Mutations in a minibinder against a Corynebacterium plasmid maintenance system killer protein

Target, the plasmid maintenance system killer protein from Corynebacterium (possibly a single domain of it): MEFRRNSLRRFHTNGVPPKYIPPELRAAARRKLVMIARATNINDLRIPPANHLERLSGNLDGYYSIRVNAQWRIIFIWTEKGAVDVEFTDYHH

Starting design: MSELSEKEMKKMLDEGWEKLDKNVELHFFALGMLRKYEEKGIEGIIREYRRLKRKKPKSMGKEIDEVFMTAVLYLIMQKLEEEREAQ

Predicted complex (target, then binder):
């Protein structure tokens, strides 16, 4: 699994929280990162349904997203070797 | 005529999903069961359920039962949807 930022990689591997992730979301975000890291098929990420797995379009064509909460998502590109360019991002509806 | 409605099953399924969303280990038990169902059908998911009950501490038994129920409800709901589309 490949990350857009080293701080997110360190969060996944070592538990060191990056400043840009709100403290109240850090546990949920790390759980979602584990789900992405261990998925063997993109459809694994449809479960649980609260992930709201969706394929993005426009400037993020080729990305998938799963929700951490109503405002924050994890986005990534899905490849045969798993997720790449993994990033935690603020998403406005 | 079913005494357990699709609405009631969906509520139970939603409650099960909420628990799995908050517990990564249980989430992966459910995925493992569903993968075995995809490979071997009903025998696969039952065999995986029994394997987890033997391998994991007795204190996890209730949680593994709940994971199994959630996975089974999911499969039932999918089958019901498929049957409606075939009609």
């Amino acid at each position: 699994m490949e990350f857009r930022r080293n701080s997110l990689r360190r969060f996944h591997t070592n538990g060191v929280p990056p400043k840009y992730i709100p403290p109240e979301l850090r546990a949920a975000a790390r759980r979602k990162l584990v789900m992405i890291a261990r998925a063997t098929n993109i459809n694994d990420l449809r479960i649980p349904p609260a992930n709201h797995l969706e394929r993005l379009s426009g400037n993020l064509d080729g990305y998938y997203s799963i929700r951490v909460n109503a405002q924050w998502r994890i986005i990534f590109i899905w490849t045969e070797k798993g997720a790449v360019d993994v990033e935690f991002t603020d998403y406005h509806h | 005529m079913s005494e357990l409605s699709e609405k009631e099953m969906k509520k139970m399924l939603d409650e099960g999903w909420e628990k799995l969303d908050k517990n990564v280990e249980l989430h992966f038990f459910a995925l493992g069961m569903l993968r075995k169902y995809e490979e071997k059908g009903i025998e696969g998911i039952i065999r995986e359920y029994r394997r987890l009950k033997r391998k994991k501490p007795k204190s996890m038994g209730k949680e593994i039962d709940e994971v199994f129920m959630t996975a089974v409800l999911y499969l039932i709901m999918q089958k019901l949807e498929e049957e409606r589309e075939a009609q």

All structures and rankings here were computed, and none was measured in an experiment.

Variant 1. The binder mutations K22->Y and L31->F ranked far lower than the starting design. K22, in helix 1, had only grazed target R31, while L31, in helix 2, had rested against target D44 and I47. The variant could not be placed on the target with confidence, so the new contacts were unknown and neither aromatic ring could be blamed alone.

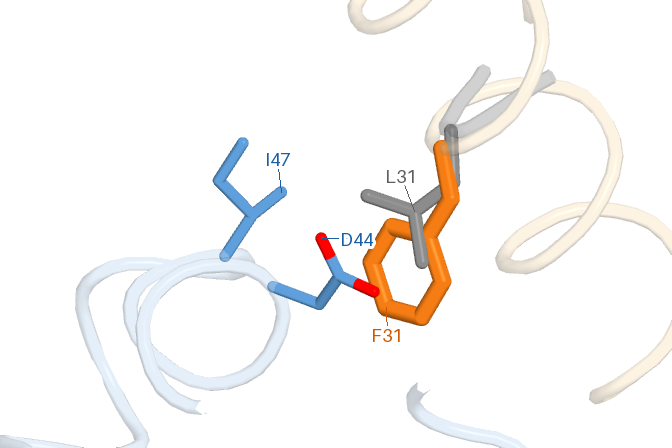
Binder L31->F beside target D44 and I47, with the old side chain gray, the new one orange and the target's residues blue. Each close-up shows one of several predicted models, with close polar atoms joined by dashes; some don't hold up in repeat predictions, and the text doesn't count them.

Variant 2. D21->F with F28->M also ranked far lower than the start. Binder D21, in helix 1, had made a backbone hydrogen bond to target R31, formed a salt bridge with K32 and leaned on P48. Binder F28, in helix 2, had lain against target R38. Phenylalanine cannot form a salt bridge and methionine lacks a flat face to offer arginine, but the modelled complex was too uncertain to test either explanation.

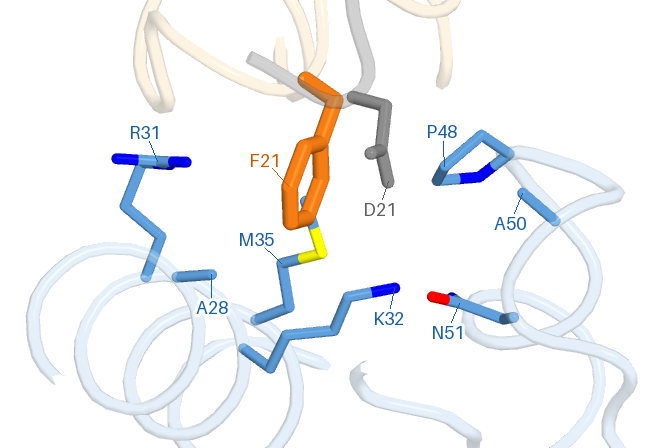
Binder D21->F among target residues including R31, K32 and P48.

Variant 3. Pairing D21->T with K22->D gave a far lower rank than the start. Binder T21 kept the backbone hydrogen bond to target R31 but lost the K32 salt bridge and the P48 contact. Binder D22 gained a salt bridge with target R31. Shifting the negative charge along by one residue apparently did not replace what D21 had supplied.

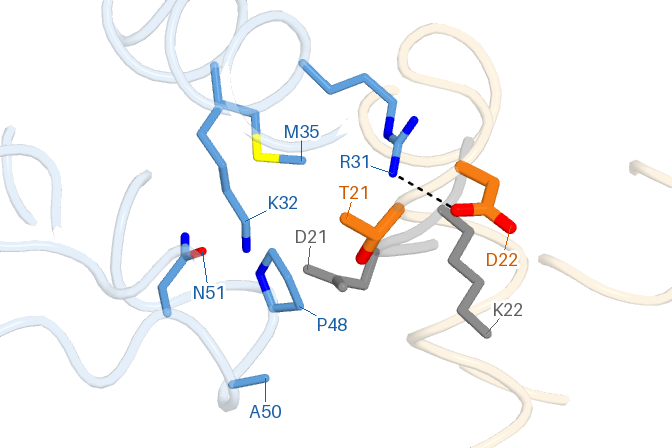
Binder D21->T and K22->D near target R31, K32 and P48.

Variant 4. With L20->N and L31->F, the design ranked lower than the start. Binder L20, in helix 1, had brushed target M35, whereas the polar N20 made no lasting contact. Binder F31 still lay against target D44 but no longer touched I47. The rigid ring may have fitted this spot poorly, although the two mutations could not be separated.

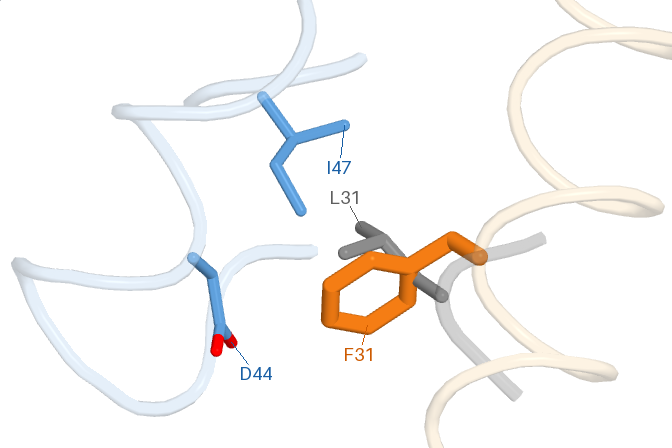
Binder L31->F next to target D44 and I47.

Variant 5. D21->E together with R35->M ranked far below the starting design. Binder E21 retained the interactions with target R31, K32 and P48. Binder R35, in helix 2, had hydrogen-bonded to target T40 and formed a salt bridge with D44, and the uncharged methionine did neither. That was the most visible loss, but the longer acid at position 21 could also have contributed.

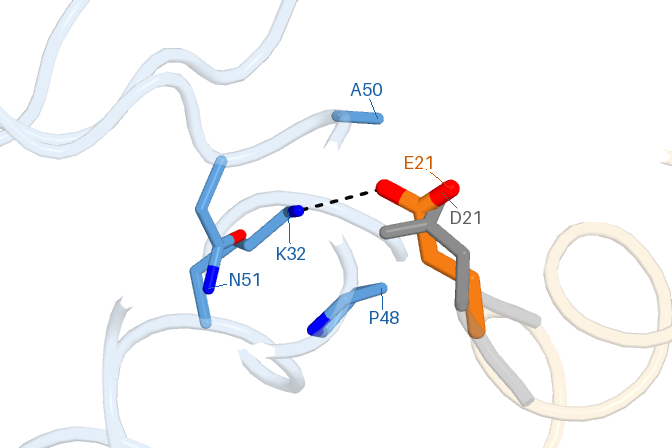
Binder D21->E with target K32, P48, A50 and N51.

Variant 6. On its own, L31->Q ranked lower than the start. Binder Q31 stayed against target D44 and I47 and even added a hydrogen bond to the D44 backbone. A polar amide is costly to remove from water, and the new bond probably did not repay that cost beside the hydrophobic I47.

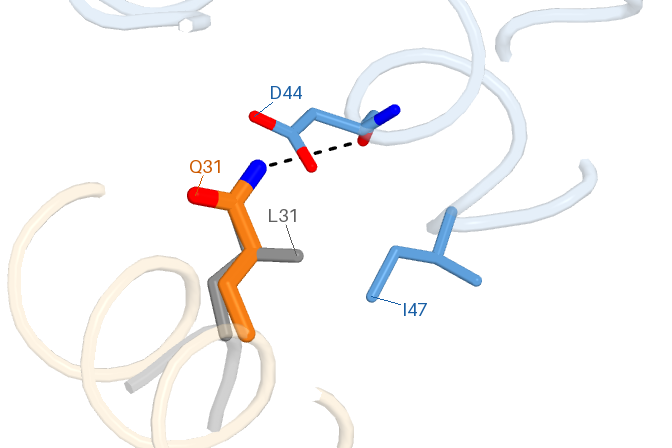
Binder L31->Q alongside target D44 and I47.

Variant 7. The charge reversal R35->E ranked lower than the start. The hydrogen bond to target T40 and the salt bridge with D44 both disappeared, and binder E35 found no regular partner. As methionine had lost the same interactions, this site appeared to need a long, positively charged hydrogen-bond donor.

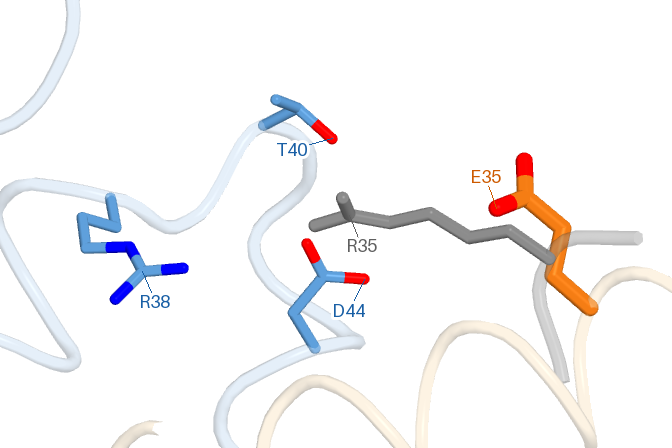
Binder R35->E near target R38, T40 and D44.

Variant 8. Combining D21->E and F28->L led to a lower rank than the start. Binder E21 held the salt bridge with target K32 but gave up the R31 hydrogen bond and the P48 contact. Binder L28 still met target R38, though without an aromatic face. Either change could have been responsible, and the starting design remained the best design so far.

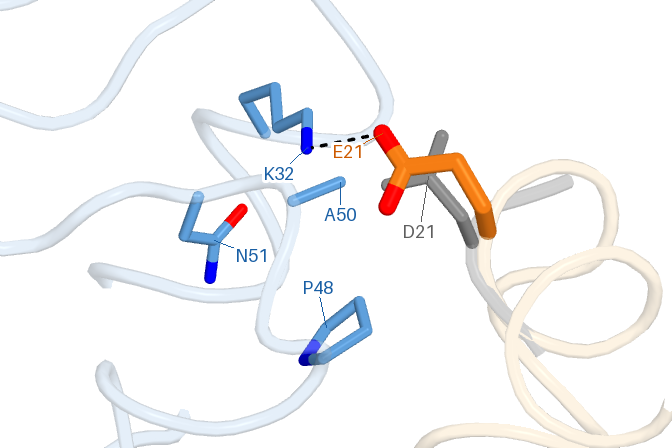
Binder D21->E in the vicinity of target K32, P48, A50 and N51.

Variant 9. W17->L ranked lower than the starting design. In helix 1 of the binder, the tryptophan had covered target I47, P48 and P49, while leucine reached only P49. Aromatic rings sit well against prolines, and the smaller aliphatic side chain was probably unable to span this nonpolar stretch.

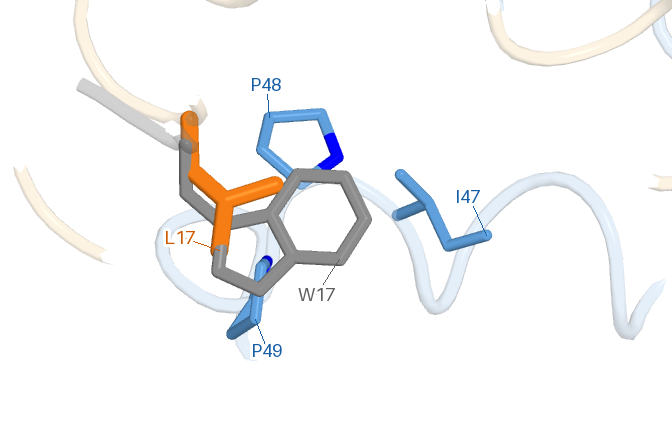
Binder W17->L facing target I47, P48 and P49.

Variant 10. L20->I with L31->I ranked higher than the start and became the best design so far. Binder I20 grazed target M35 as leucine had, and binder I31 kept the contacts with D44 and I47. Elsewhere, binder H27, in helix 2, gained a hydrogen bond to the backbone of target I47. Branching closer to the main chain may have let the helices settle differently while keeping both positions hydrophobic. Neither mutation was isolated, and both were carried forward.

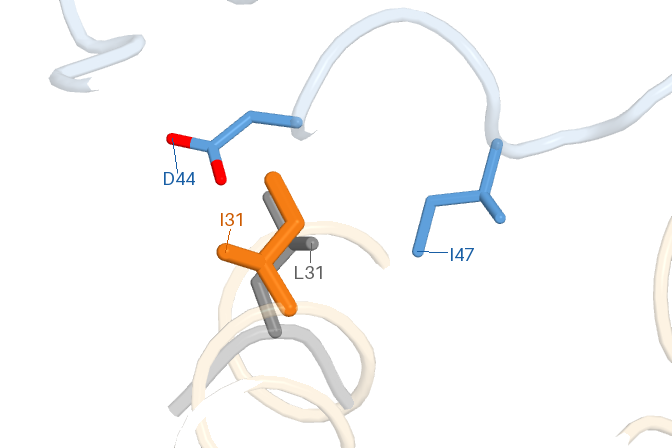
Binder L31->I beside target D44 and I47.

Variant 11. Adding K22->R and H27->R gave a lower rank than the best design so far. Binder R27 kept the histidine's contacts with target M35 and I47, including the backbone hydrogen bond, and added a bond to the D44 backbone. Binder D21 gained a salt bridge with target R31, and binder Y74 reached P49. However, binder R22 brought a positive charge close to target R31, and binder V24 lost its hold on target R31 and V34. Repulsion and lost packing may have outweighed the gains.

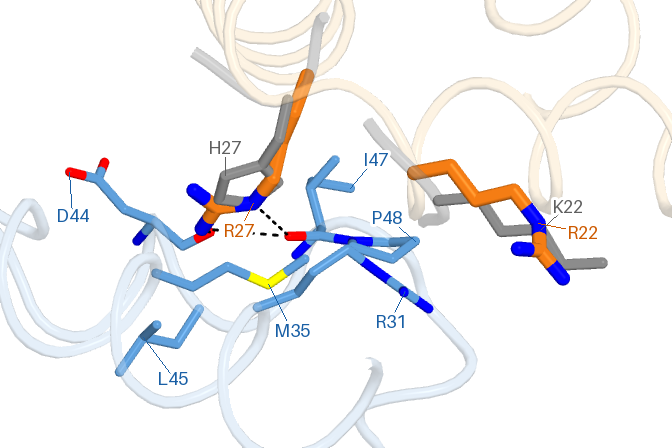
Binder H27->R and K22->R with target residues including R31, M35, D44 and I47.

Variant 12. Tested alone, D21->E ranked lower than the best design so far. Like aspartate, binder E21 made the backbone hydrogen bond to target R31, the salt bridge with K32 and the contact with P48. The contacts therefore did not explain the drop. One possibility was that the longer, more flexible side chain paid more to hold the same position.

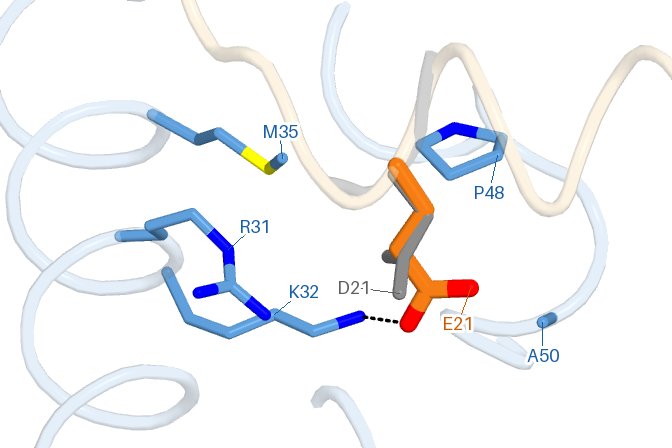
Binder D21->E surrounded by target R31, K32, M35, P48 and A50.

Variant 13. The pair D21->G and K22->N ranked below the best design so far. Binder G21 preserved the backbone hydrogen bond to target R31 but had no side chain to offer K32 or P48. Binder N22 added a hydrogen bond to target R31. As in variant 3, a new polar link from position 22 did not seem to compensate for losing the aspartate, and glycine may also have loosened the helix.

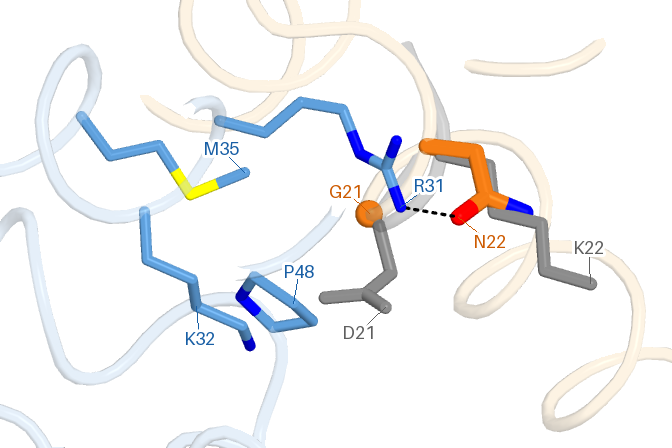
Binder D21->G and K22->N near target R31, K32, M35 and P48.

Variant 14. W17->Y ranked higher and, added to the two isoleucines, became the best design so far. Binder Y17 spanned target I47, P48 and P49, as tryptophan had and leucine had not. Binder H27 gained a hydrogen bond to the target D44 backbone, while binder H27 and L34 stopped packing against I47. The smaller ring may have preserved the aromatic cover while allowing a slightly different seating, though these mixed changes did not settle the cause.

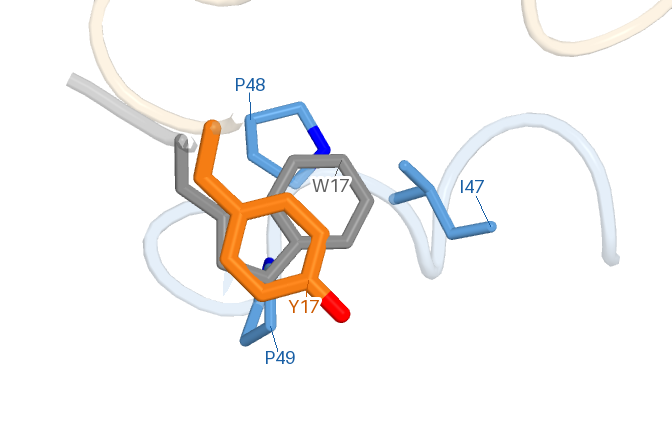
Binder W17->Y against target I47, P48 and P49.

Variant 15. N23->D and H27->W together ranked higher than the best design so far, and both were kept. Binder position 23, in a loop, only skimmed target R31 before and after, although an acid could complement that arginine's charge. Binder W27 kept the target M35 contact and the hydrogen bond to the I47 backbone. It lost the bond to the D44 backbone but now lay against A39 and D44. The indole, which combines a broad surface with an NH donor, plausibly filled this site better, but it was not tested without D23.

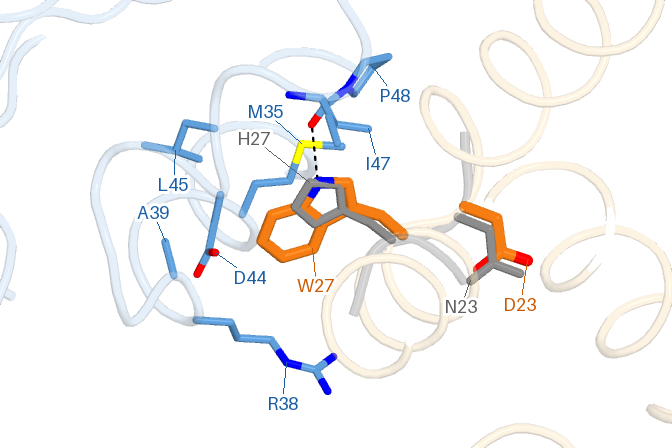
Binder H27->W and N23->D with target residues including M35, A39, D44 and I47.

Variant 16. M1->L with I20->L ranked about level with the best design so far and was not carried forward. Binder position 1 had no persistent target contact with either side chain. Binder I20 had by now come to rest on target P48, whereas L20 only brushed M35 and I47. Position 20 thus seemed to tolerate either isomer, hinting that I31 had mattered more in variant 10.

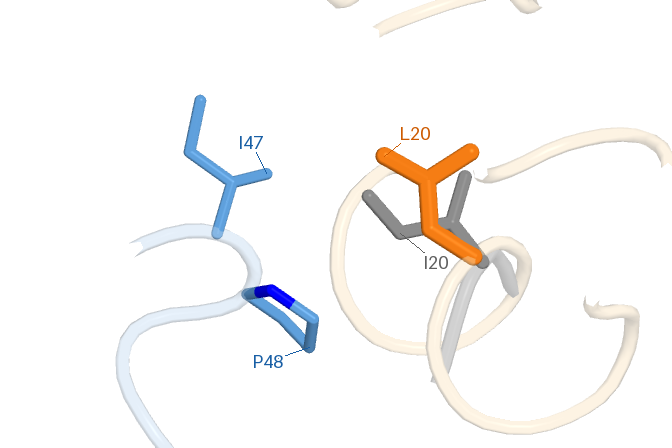
Binder I20->L next to target I47 and P48.

The best design overall was variant 15, which carried W17->Y, L20->I, N23->D, H27->W and L31->I. It ranked far higher than the start, and its interface was predicted with confidence.

Final design: MSELSEKEMKKMLDEGYEKIDKDVELWFFAIGMLRKYEEKGIEGIIREYRRLKRKKPKSMGKEIDEVFMTAVLYLIMQKLEEEREAQ

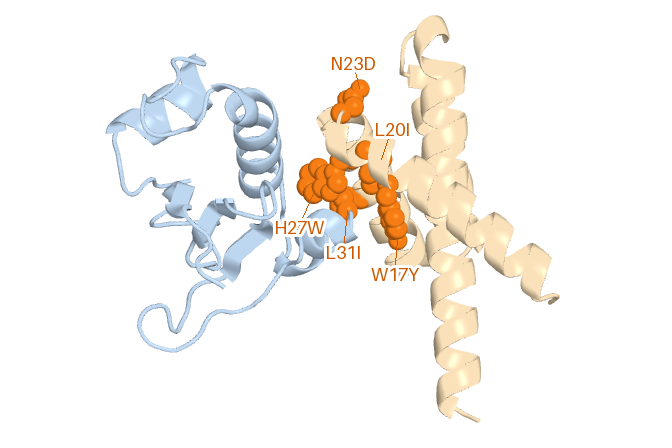
The whole final complex, with the target pale blue, the binder pale orange and the side chains that differ from the start as orange spheres.

For this target, the predictions favored nonpolar cover over the I47, P48 and P49 loop. Binder position 17 needed an aromatic ring, with tyrosine ahead of tryptophan and leucine behind it. Position 31 did best with a branched aliphatic residue against target D44 and I47, and position 20 accepted isoleucine or leucine. Binder W27, introduced together with D23, spanned target M35, A39 and D44 while hydrogen-bonding to the I47 backbone.

Around that core, the predictions favored complementary charges: binder D21 for target K32, and binder R35 for target D44 and T40. Binder F28 lay against target R38, and both variants that replaced it ranked lower, though each also changed D21. Binder V24 on target R31, V34 and M35, binder E25 paired with R38, and binder Y74 on I47 completed the modelled interface but were never mutated.

The rankings argued against replacing binder D21, even with glutamate, removing the positive charge at 35, or putting glutamine at 31. Phenylalanine at 31 and arginines at 22 and 27 also looked unfavorable, although they appeared only in double mutants. Extra hydrogen bonds or salt bridges did not ensure a higher rank, and the predictions favored keeping the existing charge pairs while refining the fit around target I47.